Reading an antibody interface against a Methylobacterium integrase

The target is an integrase from Methylobacterium, possibly a single domain of it: MFLCPARAELVDSQVKDASHFYVVHEYGLLAIRMNSDKLADCWAAHQLAGAPNGPHYVKQWITHWSNYGMTRPTLGTPAQRIANVRACCACGI

The starting binder is an antibody Fv: VH: QVQLVESGGNVVQPGRSLRLSCTASGFNFINADMHWVRQAPDKGLEWVAIIRFGGGNKFYADSVKGRFTISRDNSKDTLYLQMNSLRAEDTAVYYCAKRDIERPEIVGMDVWGQGTTVTVSS VL: DIQMTQSPSTLSASVGDRVTITCRASQSIEDFLAWYQQKPGKAPKLLIYKASTLQSGVPSRFSGSGSGTEFTLTISGLQPDDFATYYCQQMYKLPTFGQGTKVEIK

Structure prediction before any mutation:
């Protein structure tokens, strides 16, 4: 599991509400059984695009990942991962 | 090898219903966003609807909301468009198109079917 | 609700010409723009995505540029196969297409 309560608290202290996207991503991996981080990112963006305040949570995560993210296998650079999530959201952010 | 094939287009009177189908092959259908796009005679392309990958959320153009329903059957690799209360302005060639979520950097509809023709006239 | 406006509506050109098609968005779409080619009686074909990236198998005489609200598709050295209608399309929000630009033989 990528996110524990302490890590979520740290993320939110760095950028308010930024941990929400990570929670939805984790749900996609573990409960929905998406078989890659790339699919889980896009799935999380889809769920948030249609939810109340969802685009705000994606925007806050984008800000957090742009400042604190790192290059990941299969997800690419922070800029690449952010671009993919924005394209999946298709929600004006 | 990657292919989308539409069917179900017909000539019908206003107020009637039609159901379009789009059968997919050669790619992982469950991991694609699926779209319907239509083109009226001698007109441009008009986006109609999307159903997100994995049987996800559905969205519609304002011109078809409440009348059209997009759906998919991932066990048959098939996309559907149920069109109710058809109007003359719905006359068009209807294309299905995909966006591959396994390659999300391709921000566009990378594969299209050849279309099926719907004519709504009295 | 993002309107995409193409210009010109029709363009006459000769083989070997350099042609440029413009697409304007009603609000910033950053680089979330695709270009499609459509020949009569055929489905559209994706040429360019993310404003400037060529789709696999597309000839290098096609190029795209722009960001924000103004975008161009350029064909350098027009070939007979390039006489078609071209559409831009944004995916910053739910998709919308431009009205199309028909490229005809002069």
């Amino acid at each position: 599991m990528f996110l524990c309560p302490a890590r979520a608290e740290l993320v939110d202290s760095q950028v308010k509400d930024a941990s929400h996207f990570y929670v939805v991503h984790e749900y996609g991996l573990l409960a929905i059984r998406m078989n890659s981080d790339k699919l889980a990112d896009c799935w999380a963006a889809h769920q948030l695009a249609g939810a109340p305040n969802g685009p705000h949570y994606v925007k806050q995560w984008i800000t957090h990942w742009s400042n604190y993210g790192m290059t990941r296998p299969t997800l690419g650079t922070p800029a690449q991962r952010i671009a993919n999530v924005r394209a999946c959201c298709a929600c004006g952010i | 090898q990657v292919q989308l094939v539409e069917s179900g287009g017909n000539v019908v009177q206003p107020g009637r219903s039609l159901r379009l189908s789009c059968t997919a092959s050669g790619f992982n259908f469950i991991n694609a966003d699926m779209h319907w796009v239509r083109q009226a005679p001698d007109k441009g392309l008009e986006w109609v609807a999307i159903i997100r990958f994995g049987g996800g959320n559905k969205f519609y153009a304002d011109s078809v909301k409440g009348r059209f329903t997009i759906s998919r059957d991932n066990s048959k690799d098939t996309l559907y468009l149920q069109m109710n209360s058809l109007r003359a302005e719905d006359t068009a060639v209807y294309y299905c198109a995909k966006r591959d979520i396994e390659r999300p950097e391709i921000v566009g509809m990378d594969v299209w079917g050849q279309g099926t023709t719907v004519t709504v006239s009295s | 609700d993002i309107q995409m406006t193409q210009s010109p509506s029709t363009l006459s050109a000769s083989v070997g010409d350099r042609v440029t098609i413009t697409c304007r968005a009603s609000q910033s779409i950053e680089d979330f723009l695709a270009w499609y080619q459509q020949k009569p009686g055929k489905a559209p074909k994706l040429l360019i995505y993310k404003a400037s990236t060529l789709q696999s198998g597309v000839p290098s005489r096609f190029s795209g540029s722009g960001s924000g609200t103004e975008f161009t598709l350029t064909i350098s050295g027009l070939q007979p196969d390039d006489f078609a209608t071209y559409y831009c399309q944004q995916m910053y929000k739910l998709p919308t297409f431009g009205q199309g630009t028909k490229v005809e033989i002069k």

Binder residues are marked HC for the heavy chain or LC for the light chain, and unmarked residues belong to the target. Numbering runs sequentially along each chain. The structures and outcomes here are computed rather than measured, so read every effect on binding as a prediction.

The site has two parts. On one side, HC F53 lies against M34 and the helical residues L39, C42, W43 and H46, with HC N31, HC R52 and HC I101 around it. On the other, a helix bearing N84, R86 and A87 runs into a loop ending in C91, G92 and I93. There LC E30 forms a salt bridge with R86, and CDR-L3 follows the loop.

Step 1. How does binding shift, if at all, with LC Y92H in CDR-L3?

Result: It is predicted to stay about level. Like tyrosine, histidine makes backbone-to-backbone hydrogen bonds with C91 and G92 and rests against G92 and I93. A further bond to the G92 backbone disappears, as does one from HC R52 to the C89 backbone. A smaller aromatic ring seems adequate here. The starting design remains the running best.

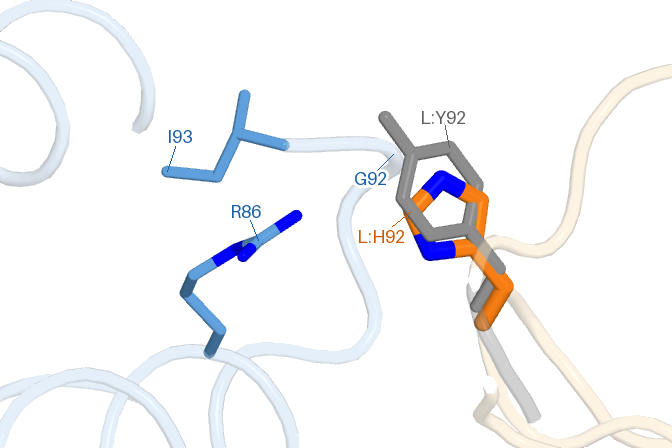
LC Y92H is shown with R86, G92 and I93, the old side chain in gray, the new one in orange and target residues in blue. Each close-up shows one of several predicted models, with close polar atoms joined by dashes; the description keeps to bonds found in a majority of the models.

Step 2. Is the HC R52F variant, altered in CDR-H2, a poorer binder than the running best?

Result: No, it is predicted to be a better one. Arginine hydrogen-bonds to H46 and to the backbones of C88 and C89. Phenylalanine gives up those bonds but still lies against H46, while HC D33 gains a hydrogen bond to H46 and the HC G54 backbone gains one to W43. The flat ring may suit the histidine and let its neighbors settle into place. The swap is carried forward.

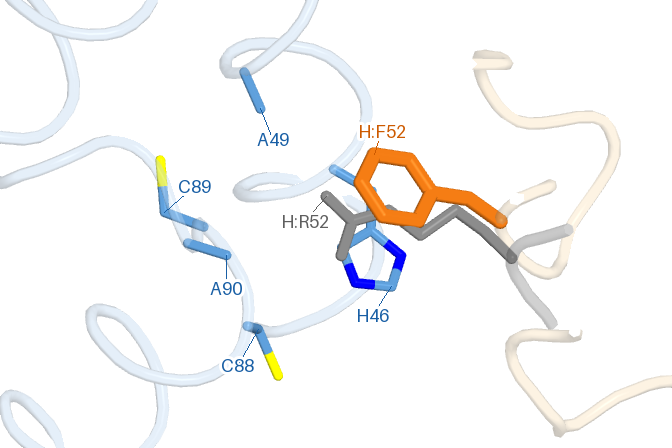
HC R52F is shown with H46, C88 and C89.

Step 3. Would LC K93Y, in CDR-L3, compromise the binder's hold on the target?

Result: Yes, the predicted hold weakens. Lysine touches G92, and tyrosine reaches C91 as well, but HC I101 loses L39 and HC V107 loses A87. The bulky ring may gain its local contact at the expense of CDR-H3. Lysine stays.

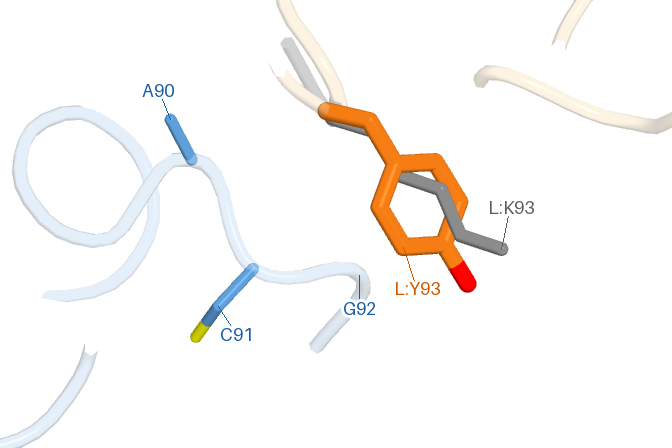
LC K93Y is shown with A90, C91 and G92.

Step 4. Does HC D33S/LC Y92N, in CDR-H1 and CDR-L3, damage the interface?

Result: Yes, predicted binding suffers badly. The swaps remove the aspartate that bonds to H46 and the ring that covers G92 and I93. The variant cannot be placed reliably on the target, so its contacts are unknown, and neither swap can be blamed alone. Both are dropped.

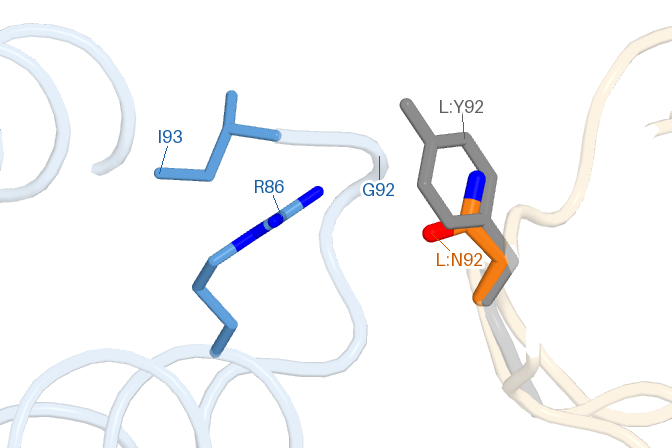
LC Y92N is shown with R86, G92 and I93.

Step 5. Which way, if any, does LC K93R move binding?

Result: Predicted binding hardly moves. Arginine rests against G92 just as lysine does. Both are long, flexible and positively charged, which may be why this swap is tolerated where tyrosine is not. The running best is unchanged.

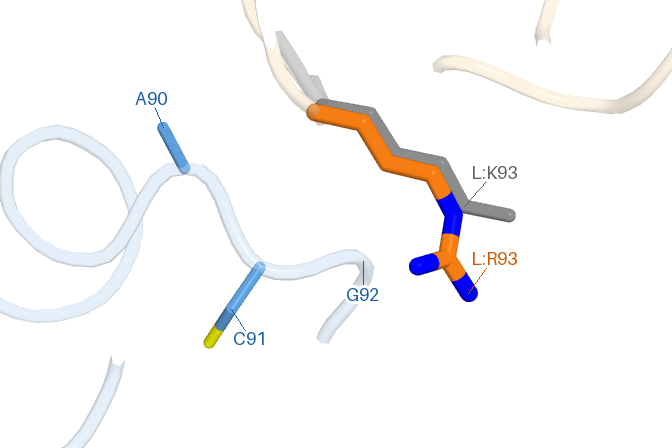
LC K93R is shown with A90, C91 and G92.

Step 6. Does HC D33H make a poorer binder than the running best?

Result: Yes, a far poorer one is predicted. The hydrogen bond to H46 is gone, and the binder adopts a different pose, with the new histidine touching S66 and N67 and bonding to the S66 backbone. This suggests that the small, acidic aspartate helps anchor the binder at H46. It is retained.

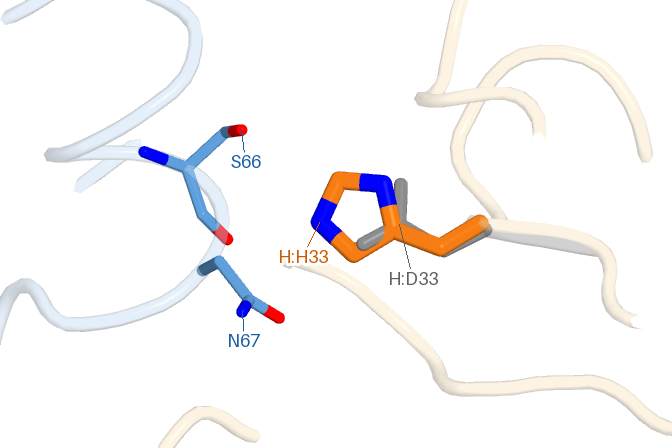
HC D33H is shown with S66 and N67, with the old binder laid onto the new pose.

Step 7. Is LC Y92T likely to loosen the binder's hold?

Result: Yes, the computed hold is much weaker. Threonine only grazes A90, C91 and G92, without tyrosine's hydrogen bonds or its contact with I93. The HC G54 bond to W43 also goes. Since histidine preserves the backbone pairing, a ring at this position may be what keeps the two loops aligned. Tyrosine stays.

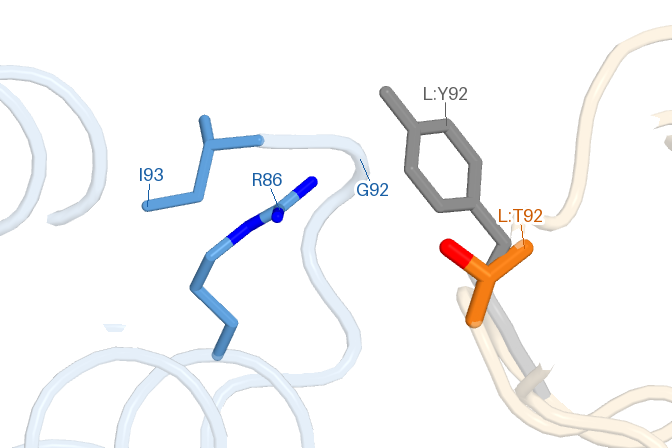
LC Y92T is shown with R86, G92 and I93.

Step 8. Does HC E105Q/LC F32R, in CDR-H3 and CDR-L1, harm the interface?

Result: No, it is predicted to benefit binding. HC E105 only brushes K38 and N84, whereas glutamine, whose amide can donate hydrogen bonds, bonds to N84 and the A83 backbone and sits against A83. LC R32 keeps phenylalanine's contact with R86 and adds a bond to the I93 backbone, though it brings a positive charge close to that of R86. Elsewhere HC P104 gains C88 and HC I101 loses L39. The new hydrogen bonds may outweigh the repulsion, but the credit cannot be divided between the swaps. Both are carried forward.

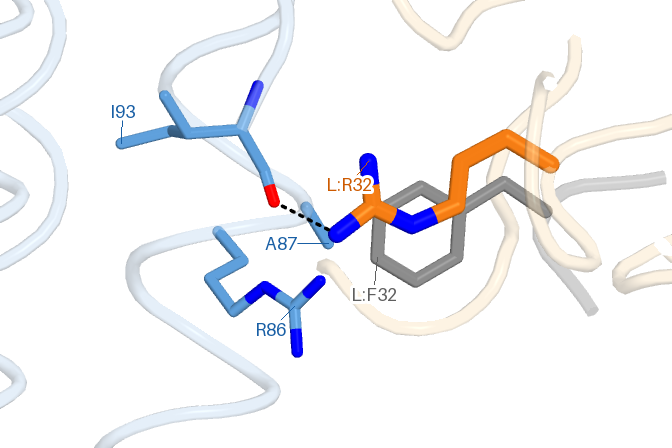
LC F32R is shown with R86, A87 and I93.

Step 9. How does binding respond to HC I101M in CDR-H3?

Result: Predicted binding shifts upward. Isoleucine touches C42, while methionine spans C42 and C88, and HC P104 now meets C42 too. HC N57 loses its bond to the H46 backbone, and HC Q105 its packing against A83. The longer, unbranched side chain appears to fit better between the two parts of the site. It joins the running best.

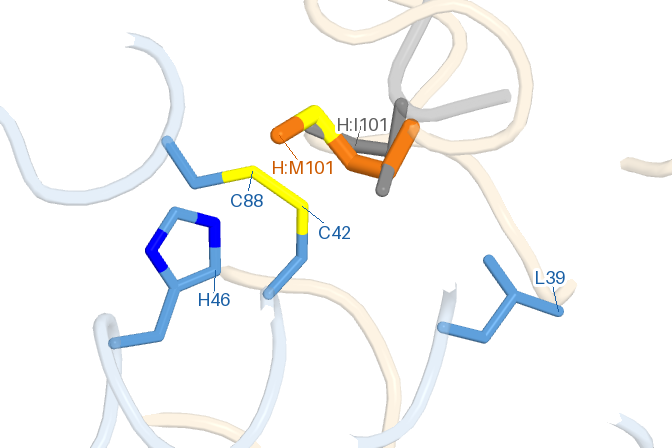
HC I101M is shown with L39, C42, H46 and C88.

Step 10. Is the LC L94I variant, altered in CDR-L3, a poorer binder than the running best?

Result: No, it is modeled as roughly equivalent. Leucine and isoleucine each make only glancing contact with A90, so moving the branch point probably changes little at the interface. Leucine stays.

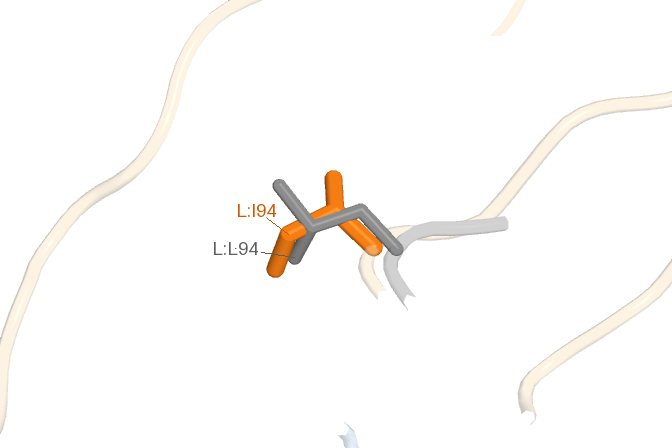
LC L94I is shown with no target residue near enough to draw.

Step 11. Would HC F52Y compromise the hold on the target?

Result: Unlikely; the predicted hold stays about the same. Tyrosine lies against H46 as phenylalanine does, suggesting that the ring matters and the hydroxyl adds little. The HC E102 backbone bond to K38 and the HC P104 contact with C42 are lost at no clear cost. The running best keeps phenylalanine.

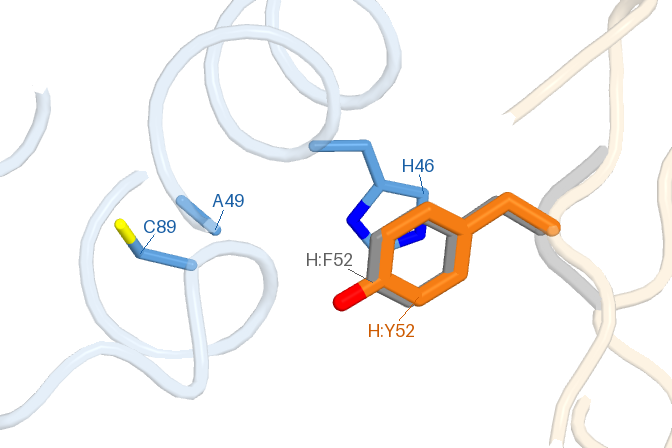
HC F52Y is shown with H46, A49 and C89.

Step 12. Can you tell whether HC Q105Y damages the interface?

Result: It does; binding is predicted to suffer. Glutamine's hydrogen bonds to A83 and N84 give way to a ring that merely skims N84 and A87, and the neighboring HC P104 loses K38 and C42. This spot seems to suit a slim polar side chain better than a bulky aromatic one. Glutamine stays.

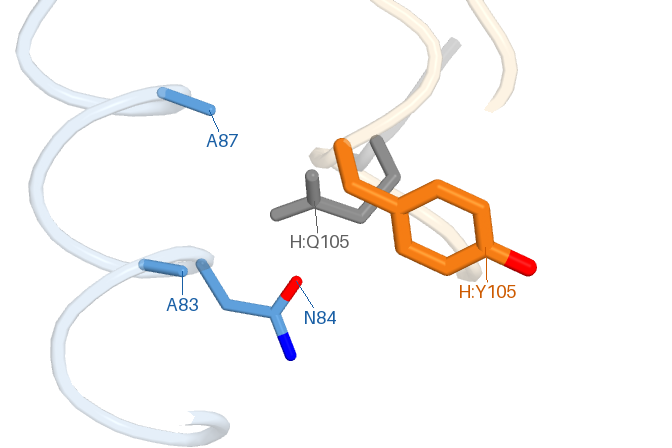
HC Q105Y is shown with A83, N84 and A87.

Step 13. How does binding shift, if at all, with HC N31D in CDR-H1?

Result: It is predicted to shift downward. Both side chains lie against L39. HC N57 regains its bond to H46 and HC Q105 its packing against A83, while HC P104 loses K38 and C42. These mixed changes do not clearly explain the result, though placing a charge beside a hydrophobic leucine may be costly. Asparagine stays.

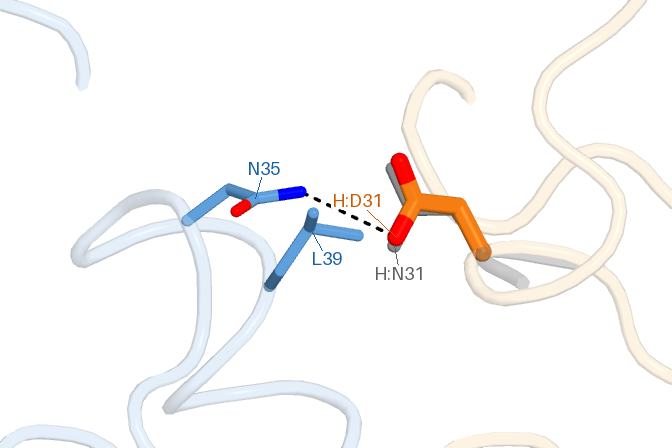
HC N31D is shown with N35 and L39.

Step 14. Does HC F52P give a poorer binder than the running best?

Result: Yes, a poorer one is expected. Proline still touches H46, and the HC E102 backbone bond to K38 is lost. Tyrosine loses that same bond harmlessly, so the contacts alone do not account for the drop. Proline lacks a broad aromatic face and may also strain the CDR-H2 backbone. The swap is dropped.

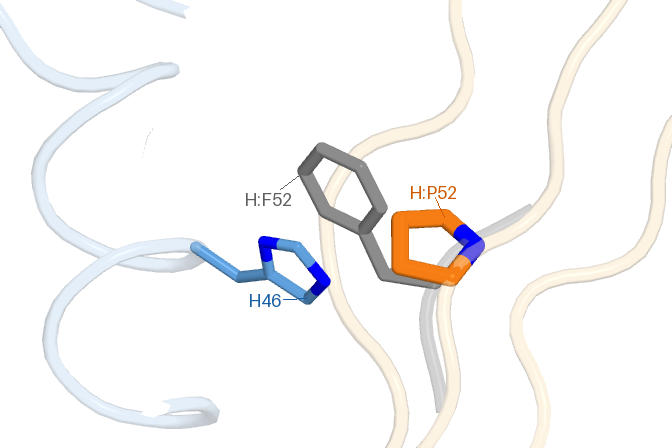
HC F52P is shown with H46.

Step 15. Would HC P104N/LC K93L, in CDR-H3 and CDR-L3, weaken the binder's hold?

Result: Yes, the predicted hold weakens sharply. Beforehand, HC P104 nestles among K38, C42, N84 and C88, and LC K93 touches G92. Afterward no dependable pose emerges. Losing the rigid, well-packed proline is a plausible cause, but the loss of lysine could also contribute. Neither swap is kept.

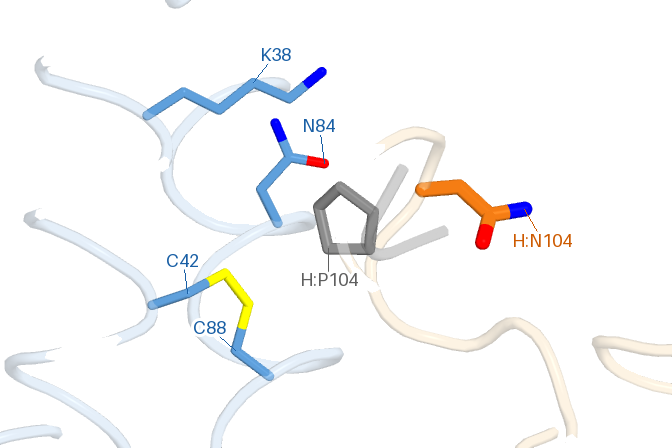
HC P104N is shown with K38, C42, N84 and C88, with the variant laid onto the earlier design's pose.

Step 16. Does HC R99T, in CDR-H3, damage the interface?

Result: Yes, computed binding suffers greatly. Arginine hydrogen-bonds to the A87 backbone, while the short threonine makes no lasting contact with the target. HC D33 loses its packing against H46, and HC E102 and HC P104 lose their contacts with K38, although HC N57 regains its bond to H46. The spread of losses suggests that arginine also supports the surrounding loops. It stays.

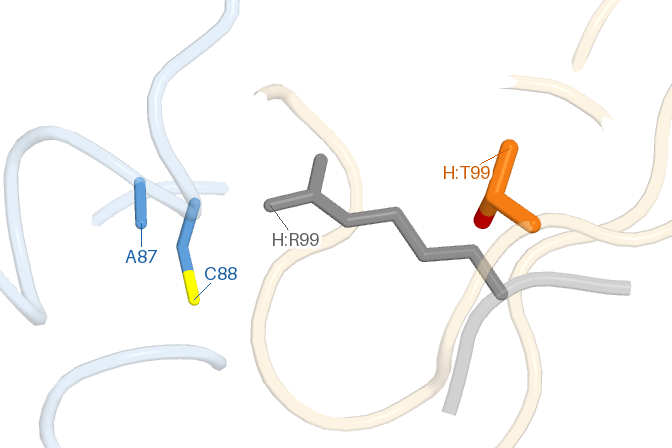
HC R99T is shown with A87 and C88.

The best design overall carries HC R52F/HC I101M/HC E105Q/LC F32R. It is predicted to bind far better than the start, and its interface is modeled with confidence.

Its sequence is: VH: QVQLVESGGNVVQPGRSLRLSCTASGFNFINADMHWVRQAPDKGLEWVAIIFFGGGNKFYADSVKGRFTISRDNSKDTLYLQMNSLRAEDTAVYYCAKRDMERPQIVGMDVWGQGTTVTVSS VL: DIQMTQSPSTLSASVGDRVTITCRASQSIEDRLAWYQQKPGKAPKLLIYKASTLQSGVPSRFSGSGSGTEFTLTISGLQPDDFATYYCQQMYKLPTFGQGTKVEIK

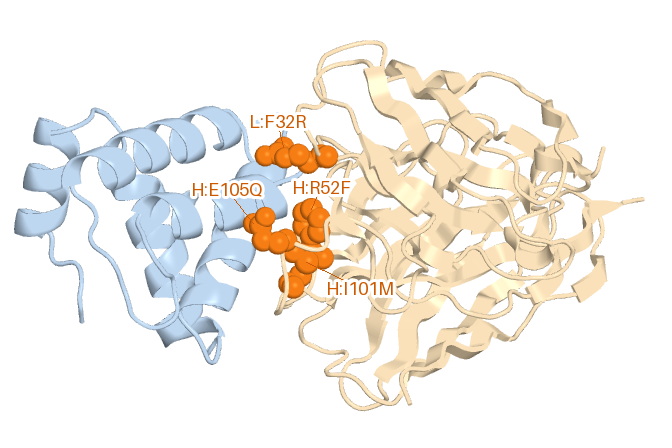
The whole final complex is shown with the target in pale blue, the binder in pale orange and the side chains that differ from the start as orange spheres.

What, then, does this target want from a binder? Around H46, the predictions favor an aromatic ring at HC 52 and a hydrogen-bonding aspartate at HC 33. Beside them, HC F53, never swapped, covers the largely hydrophobic patch, and neutral asparagine at HC 31 is preferred against L39. In CDR-H3 they favor arginine at HC 99 to reach the A87 backbone, methionine at HC 101 to span C42 and C88, and glutamine at HC 105 to bond with A83 and N84. Proline at HC 104 and arginine at LC 32 are supported only by paired swaps. Along the target's terminal loop, tyrosine or histidine suits LC 92, and lysine or arginine suits LC 93.

The predictions argue against aspartate at HC 31, histidine at HC 33, proline at HC 52, threonine at HC 99 or LC 92, and tyrosine at HC 105 or LC 93. They also favor judging a swap across the whole interface, since a contact gained in one loop can come with losses in another.